# Side-chain edits in a minibinder against a bacterial rhodanese-related sulfurtransferase

A surface that mixes charges with exposed hydrophobic groups poses a difficult problem: a binder must cover the nonpolar patches without stripping water from neighbouring charges and leaving them unpaired. This site on a bacterial rhodanese-related sulfurtransferase is such a surface, with aromatic, aliphatic and charged side chains on its strands and carboxylates in its loops.

Target sequence: MRALDRLQKWYADQCDGDWEHSFGIRIDTLDNPGWTVSVDLIDTVLQDKPYAPIRRGDSETDAQWLYCKVDSGRFEAAGGVACLPDMLEQFLCWAGY

Starting design, a helical minibinder of 63 residues: MSEARRELRRRAKRESAELRAALKRLFREHRRVAPSLSPEERAAVKRRIMDVFMSPASERAAQ

Modelled complex:
């Protein structure tokens, strides 16, 4: 199943009439170029789940560089222009989706 | 619990935006100076960018 379909399912599973009014998912661009992904974890089953940070590639020269972490109730990732599917995959595999 | 959740929402949005802004500032500065840097200086800048990304949000808020 494609990462986008799995992300949609994860988001839908968090929506209980309340969570989605405060929390959600943000995908945005960097002018380096690249992407950021931020997923709110507060009041989800992932809130206290351990995550091993990821550091791959050379942010200056690699279209596929990737940093991922969990901090303060959020999954955060930054990556190169070619990394958006991989950034989503890192979150989804960790989330068990 | 709406007050507690509302505060967590404000913090989450602020911290996410601050991280993105910090990364954008560092990448712009590196792009501007990178042609004049030695290999050691380039490696140091890359480590600094990673360190900013990896820093706890609480430490950035204290700045």
């Amino acid at each position: 199943m494609r990462a986008l379909d799995r992300l949609q399912k994860w988001y839908a599973d968090q929506c209980d009439g309340d969570w989605e009014h405060s929390f959600g998912i943000r995908i945005d661009t960097l002018d380096n170029p690249g992407w950021t992904v931020s997923v709110d974890l507060i009041d989800t089953v992932l809130q206290d789940k351990p995550y091993a940070p990821i550091r791959r590639g050379d942010s200056e020269t690699d279209a596929q560089w990737l940093y991922c972490k969990v901090d303060s109730g959020r999954f955060e990732a930054a990556g190169g222009v070619a990394c958006l599917p991989d950034m989503l995959e890192q979150f989804l595999c960790w989330a068990g989706y | 619990m709406s007050e507690a959740r509302r505060e967590l929402r404000r913090r989450a949005k602020r911290e996410s935006a601050e991280l993105r802004a910090a990364l954008k500032r560092l990448f712009r500065e590196h792009r501007r100076v990178a042609p004049s840097l030695s290999p050691e200086e380039r490696a140091a800048v890359k480590r600094r960018i990673m360190d900013v990304f990896m820093s706890p949000a609480s430490e950035r808020a204290a700045q």

All structures and outcomes here were computed, not measured, with each variant judged at its predicted interface. Each edit was made on the running best and compared with it.

## Round 1: R28L

With R28L, the design ranked far worse. Binder Arg28, in the first helix, had formed a salt bridge with target Asp31, which leucine cannot do. The variant could not be placed reliably, so the lost charge pair is only a plausible cause.

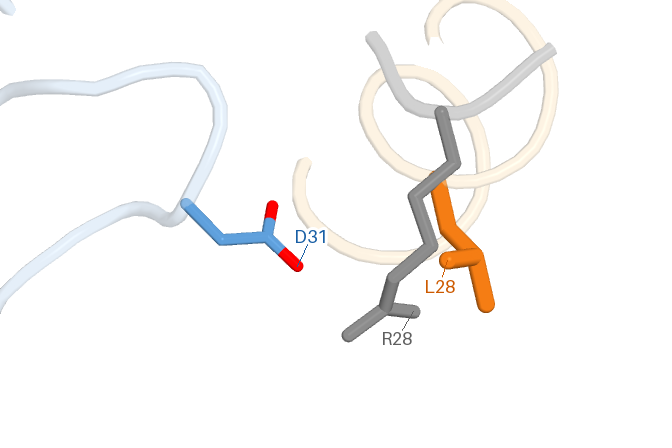
R28L beside target Asp31, with the old side chain gray, the new one orange and the target blue. Each close-up shows one of several predicted models, with close polar atoms joined by dashes; only those that persist from model to model count as bonds in the text.

## Round 2: F27N

F27N was inferior by the score. Phe27, in the binder's first helix, had rested against target Asn32, Ser59 and Trp65. Small, polar asparagine probably could not replace that broad surface, although the variant's placement was too uncertain to tell.

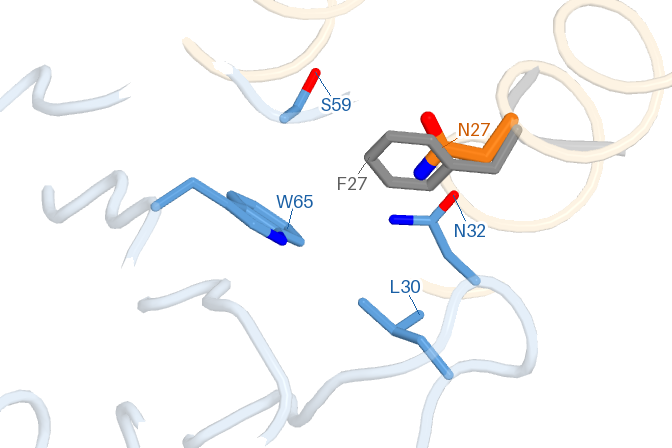
F27N laid onto the earlier pose, near target Leu30, Asn32, Ser59 and Trp65.

## Round 3: R9L

R9L was predicted to diminish binding. Binder Arg9, early in the first helix, had lain against target Ser22. That modest contact hardly explains the decline, and the leucine variant yielded no trustworthy complex.

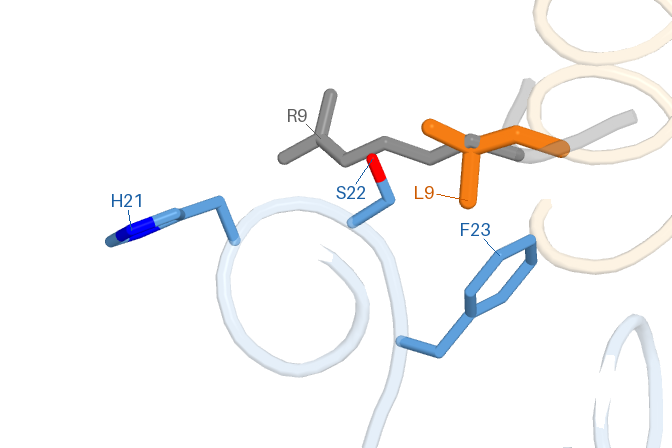
R9L near target His21, Ser22 and Phe23.

## Round 4: R5Q

R5Q was predicted to be tolerated, and the starting design remained the running best. Binder Arg5 had paired with target Asp18 and Asp43 and touched Phe23; glutamine only grazed the two acids. A new hydrogen bond from binder Ser16 to target Arg74 may have compensated.

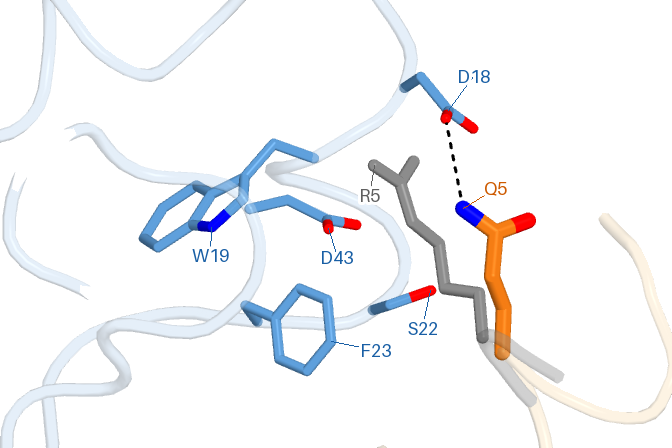
R5Q with target Asp18, Phe23 and Asp43.

## Round 5: S16G

S16G ranked better and was carried forward. Ser16, midway along the binder's first helix, had hydrogen-bonded to target Ser38 and Glu76, whereas glycine made little contact. The binder shifted: its Arg9 left target Ser22 for Phe23 and salt bridges with Asp18 and Asp43, while its Arg5 released Asp18 and Phe23. Removing the side chain may have let the helix settle more favorably.

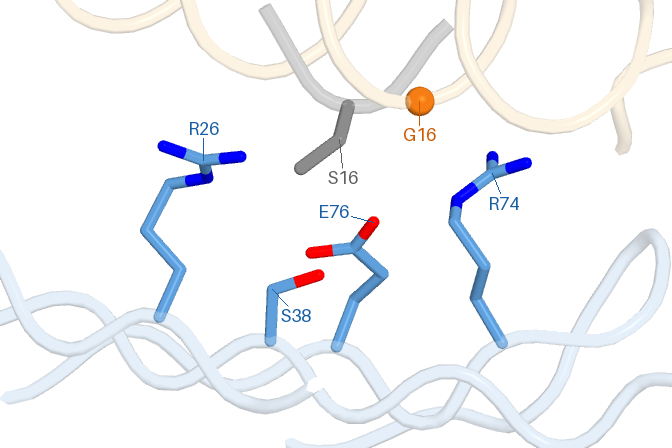
S16G facing target Ser38, Arg74 and Glu76.

## Round 6: A12S

Predicted to boost binding, A12S joined the running best. Binder Ala12 had scarcely reached target Ile42 and Arg74. Serine packed against Ile42 and hydrogen-bonded to the backbone of target Ser72, while its own backbone bonded to Arg74. A small hydroxyl apparently suited this partly polar niche.

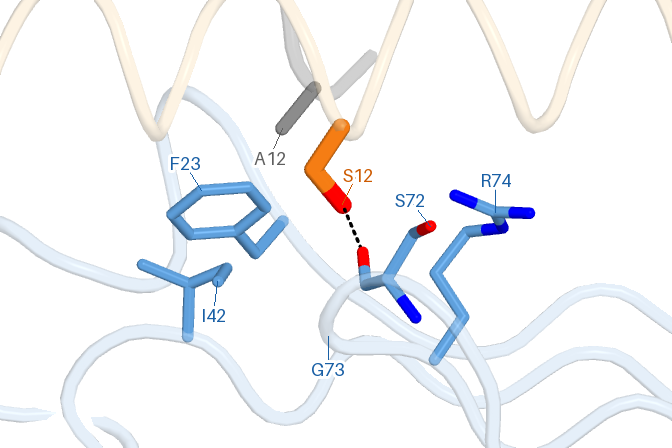
A12S among target Ile42, Ser72 and Arg74.

## Round 7: R9N

The R9N variant ranked worse. Asparagine kept the contact with target Phe23 but lost the salt bridges to Asp18 and Asp43. Together with the leucine result, this suggests that the position needs a long, positive side chain.

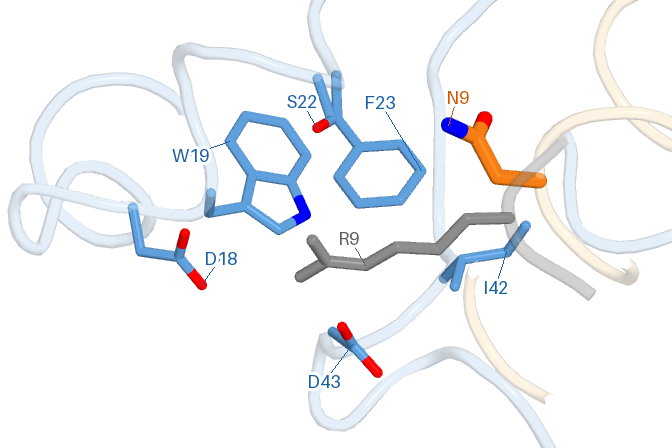
R9N near target Asp18, Phe23 and Asp43.

## Round 8: M50F

M50F was predicted to be severely damaging. Met50, in the binder's second helix, had lain against target Trp65 and Tyr67; phenylalanine touched Arg55 and Tyr67 instead. Binder Leu23 and Arg31 also lost packing against target Leu30 and Asp31, respectively. The ring may have disturbed the fit, but the contacts do not fully explain so large a drop.

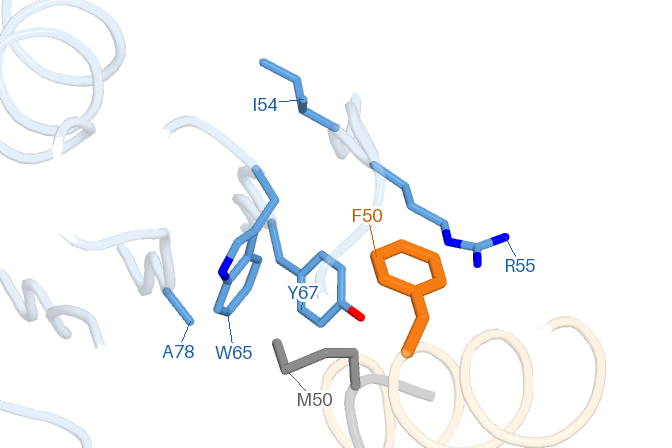
M50F beside target Arg55, Trp65 and Tyr67.

## Round 9: K13T

K13T left the ranking essentially unchanged and was not kept. Lys13, in the binder's first helix, had leaned on target Ser22 and Phe23, which threonine only brushed. Those contacts seemed to contribute little.

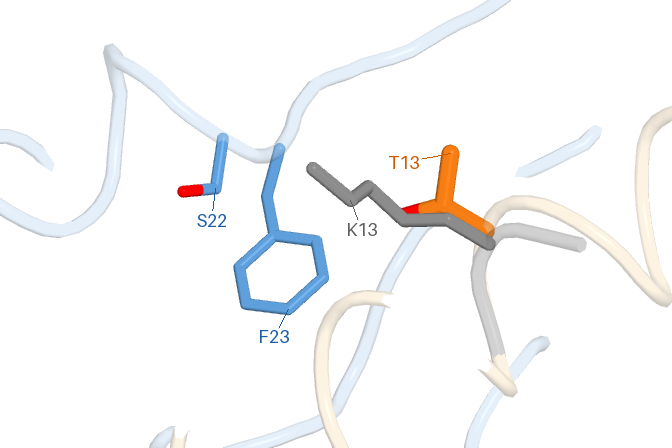
K13T next to target Ser22 and Phe23.

## Round 10: M50W

M50W was about level by the score, so methionine stayed. Tryptophan kept target Tyr67 and traded Trp65 for Ile54 and Arg55. Binder Arg28 gained a salt bridge to target Asp31, while binder Asp51 lost one to target Arg55. These exchanges may have balanced, and bulk alone evidently could not explain the phenylalanine result.

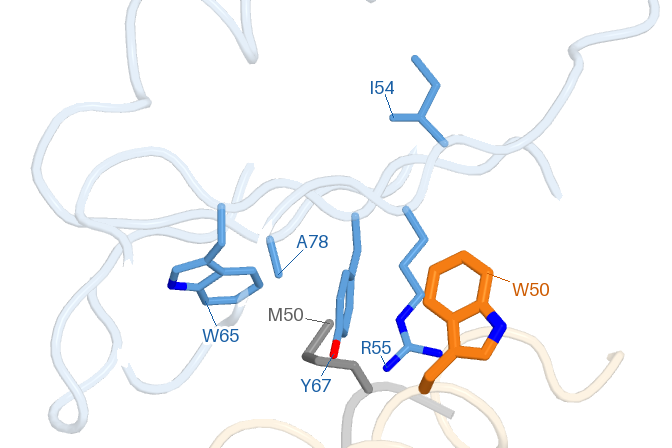
M50W with target Ile54, Arg55, Trp65 and Tyr67.

## Round 11: S12H

By the score, S12H was inferior. Histidine retained serine's contacts, added packing against target Phe23, Gly73 and Arg74, and hydrogen-bonded to Asp40 and Arg74. These gains do not explain the decline, though burying a larger polar group may have cost more than they repaid.

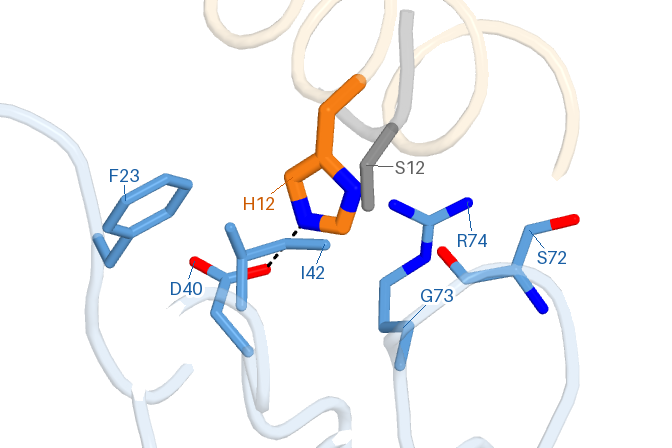
S12H among target Phe23, Asp40, Ile42 and Arg74.

## Round 12: F27Y

F27Y was predicted to be advantageous and was carried forward. Binder Phe27 by now lay against target Leu30 and Asn32. Tyrosine kept both, reached Asp31 and hydrogen-bonded to Asn32, suggesting that a hydroxyl-bearing ring suited this polar loop. Binder Lys46 also bonded to the backbone of target Asn32, although binder Arg20 lost its bonds to target Ser38 and Glu76.

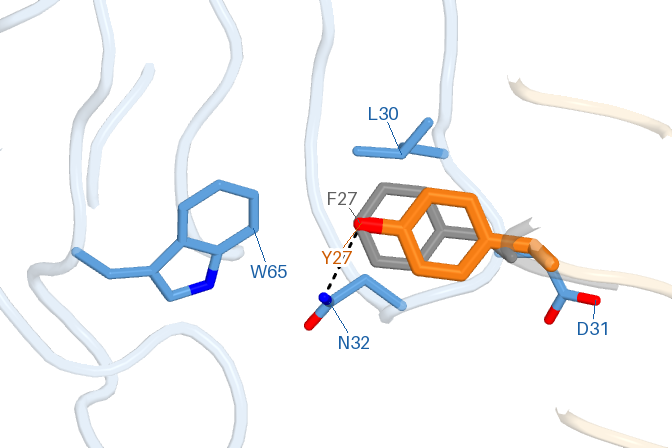
F27Y beside target Leu30, Asp31 and Asn32.

## Round 13: M54Y

M54Y ranked far worse. Met54, at the end of the binder's second helix, had nestled against target Arg55, Tyr67, Cys68 and Lys69. A rigid ring may not fit there, but no dependable arrangement emerged to confirm this.

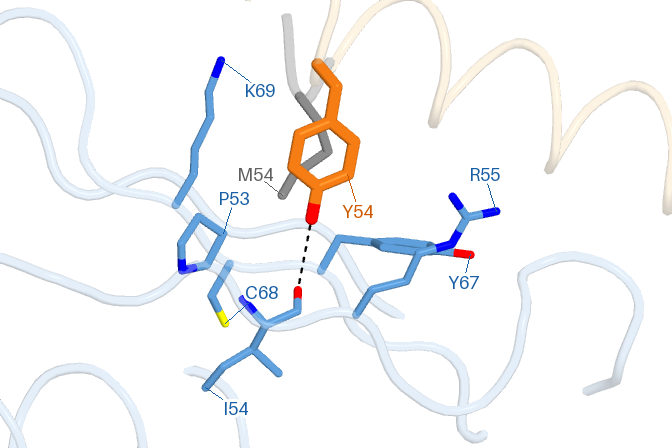
M54Y near target Arg55, Tyr67, Cys68 and Lys69.

## Round 14: M54R

M54R was predicted to diminish binding sharply. Again, methionine's packing gave way to an uncertain placement. Arginine is flexible but long and charged, so both replacements point to a preference for a moderately sized, nonpolar side chain.

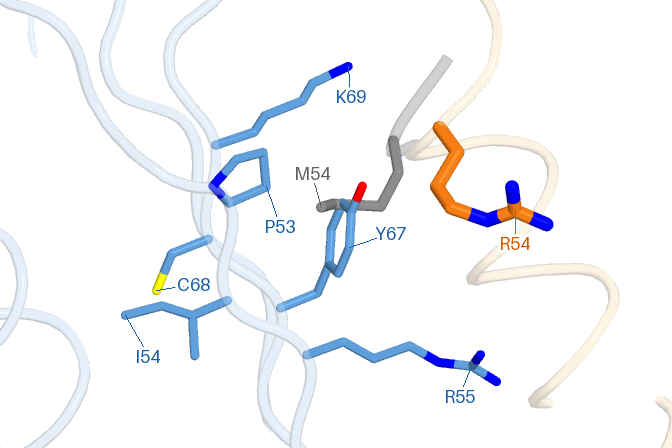
M54R with target Arg55, Tyr67, Cys68 and Lys69.

## Round 15: M50E

The M50E variant was far inferior by the score. Binder Met50 had covered target Trp65, Tyr67 and Ala78; glutamate kept only Tyr67, adding a hydrogen bond to it. Binder Tyr27 and Lys46 also lost their hydrogen bonds to target Asn32. Desolvating a carboxylate on this hydrophobic patch was probably costly.

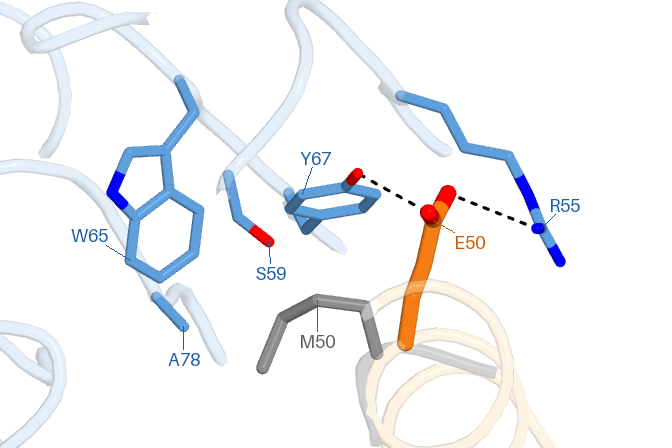
M50E facing target Trp65, Tyr67 and Ala78.

## Round 16: R31K

R31K was predicted to be highly damaging. Arg31, late in the binder's first helix, had formed a salt bridge with target Asp31, which lysine hardly reached. The hydrogen bonds to target Asn32 also disappeared. Since the charge was conserved, arginine's reach and forked guanidinium group probably mattered.

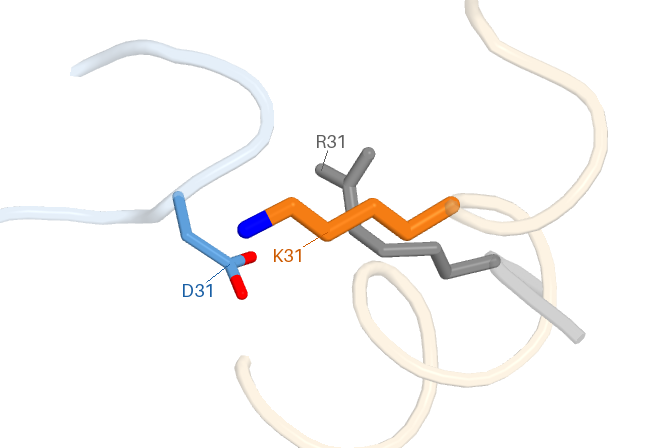
R31K opposite target Asp31.

## Round 17: K13V

With K13V, the design ranked about the same, and lysine was retained. Valine touched target Phe23 as lysine had, again suggesting that this position required neither charge nor length.

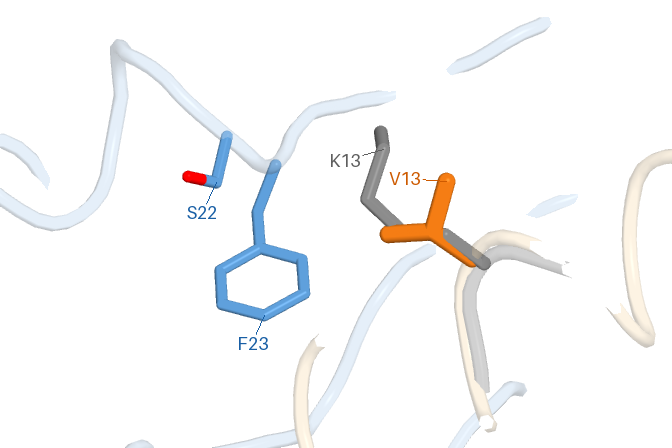
K13V beside target Ser22 and Phe23.

## Round 18: Y27E

Y27E ranked far worse. Glutamate still touched target Leu30 and Asp31, and bonded to the latter's backbone, but lost tyrosine's hold on Asn32. Binder Arg31, Lys46 and Arg47 lost their salt bridges to target Asp31, Glu60 and Asp58, respectively. Removing the ring and adding negative charge near acidic loops probably both contributed.

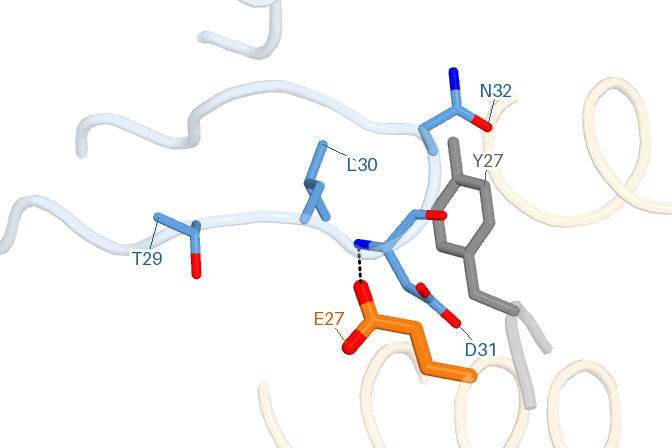
Y27E near target Leu30, Asp31 and Asn32.

## The design with A12S+S16G+F27Y

The overall best carried A12S+S16G+F27Y. It ranked far better than the start, and its interface was predicted with confidence.

Final sequence: MSEARRELRRRSKREGAELRAALKRLYREHRRVAPSLSPEERAAVKRRIMDVFMSPASERAAQ

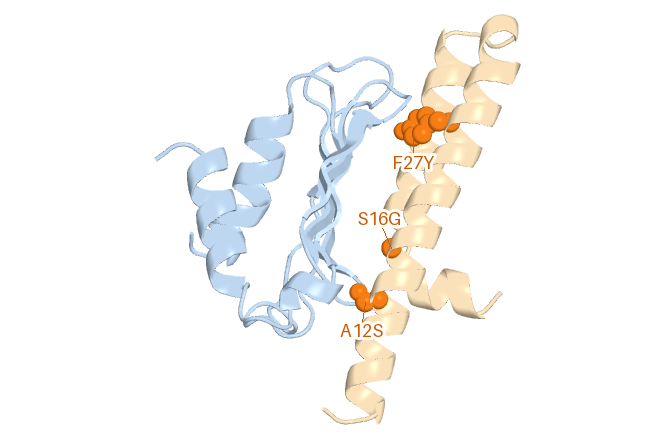
The whole complex, with the target pale blue, the binder pale orange and A12S+S16G+F27Y as orange spheres.

## What this target wants from a binder

The predictions favor a hydrophobic centre in which binder Met50, Phe53 and Met54 cover the strands around target Tyr67. Methionine suits positions 50 and 54, with tryptophan tolerated at 50; Phe53 was never varied.

Along the binder's first helix, they favor arginine at 9 for target Asp18 and Asp43, arginine at 31 for target Asp31, and tyrosine at 27 for target Asn32. Small residues are preferred at 12 (serine) and 16 (glycine). Binder Arg28 also appears worth keeping, although it made no clear contact in the final model. Positions 5 and 13 accepted the replacements tried.

The predictions argue against glutamate at binder positions 27 or 50, asparagine at 27, histidine at 12, phenylalanine at 50, and tyrosine or arginine at 54. They also disfavor removing the charge at 9 or 28, or treating lysine as equivalent to arginine at 31.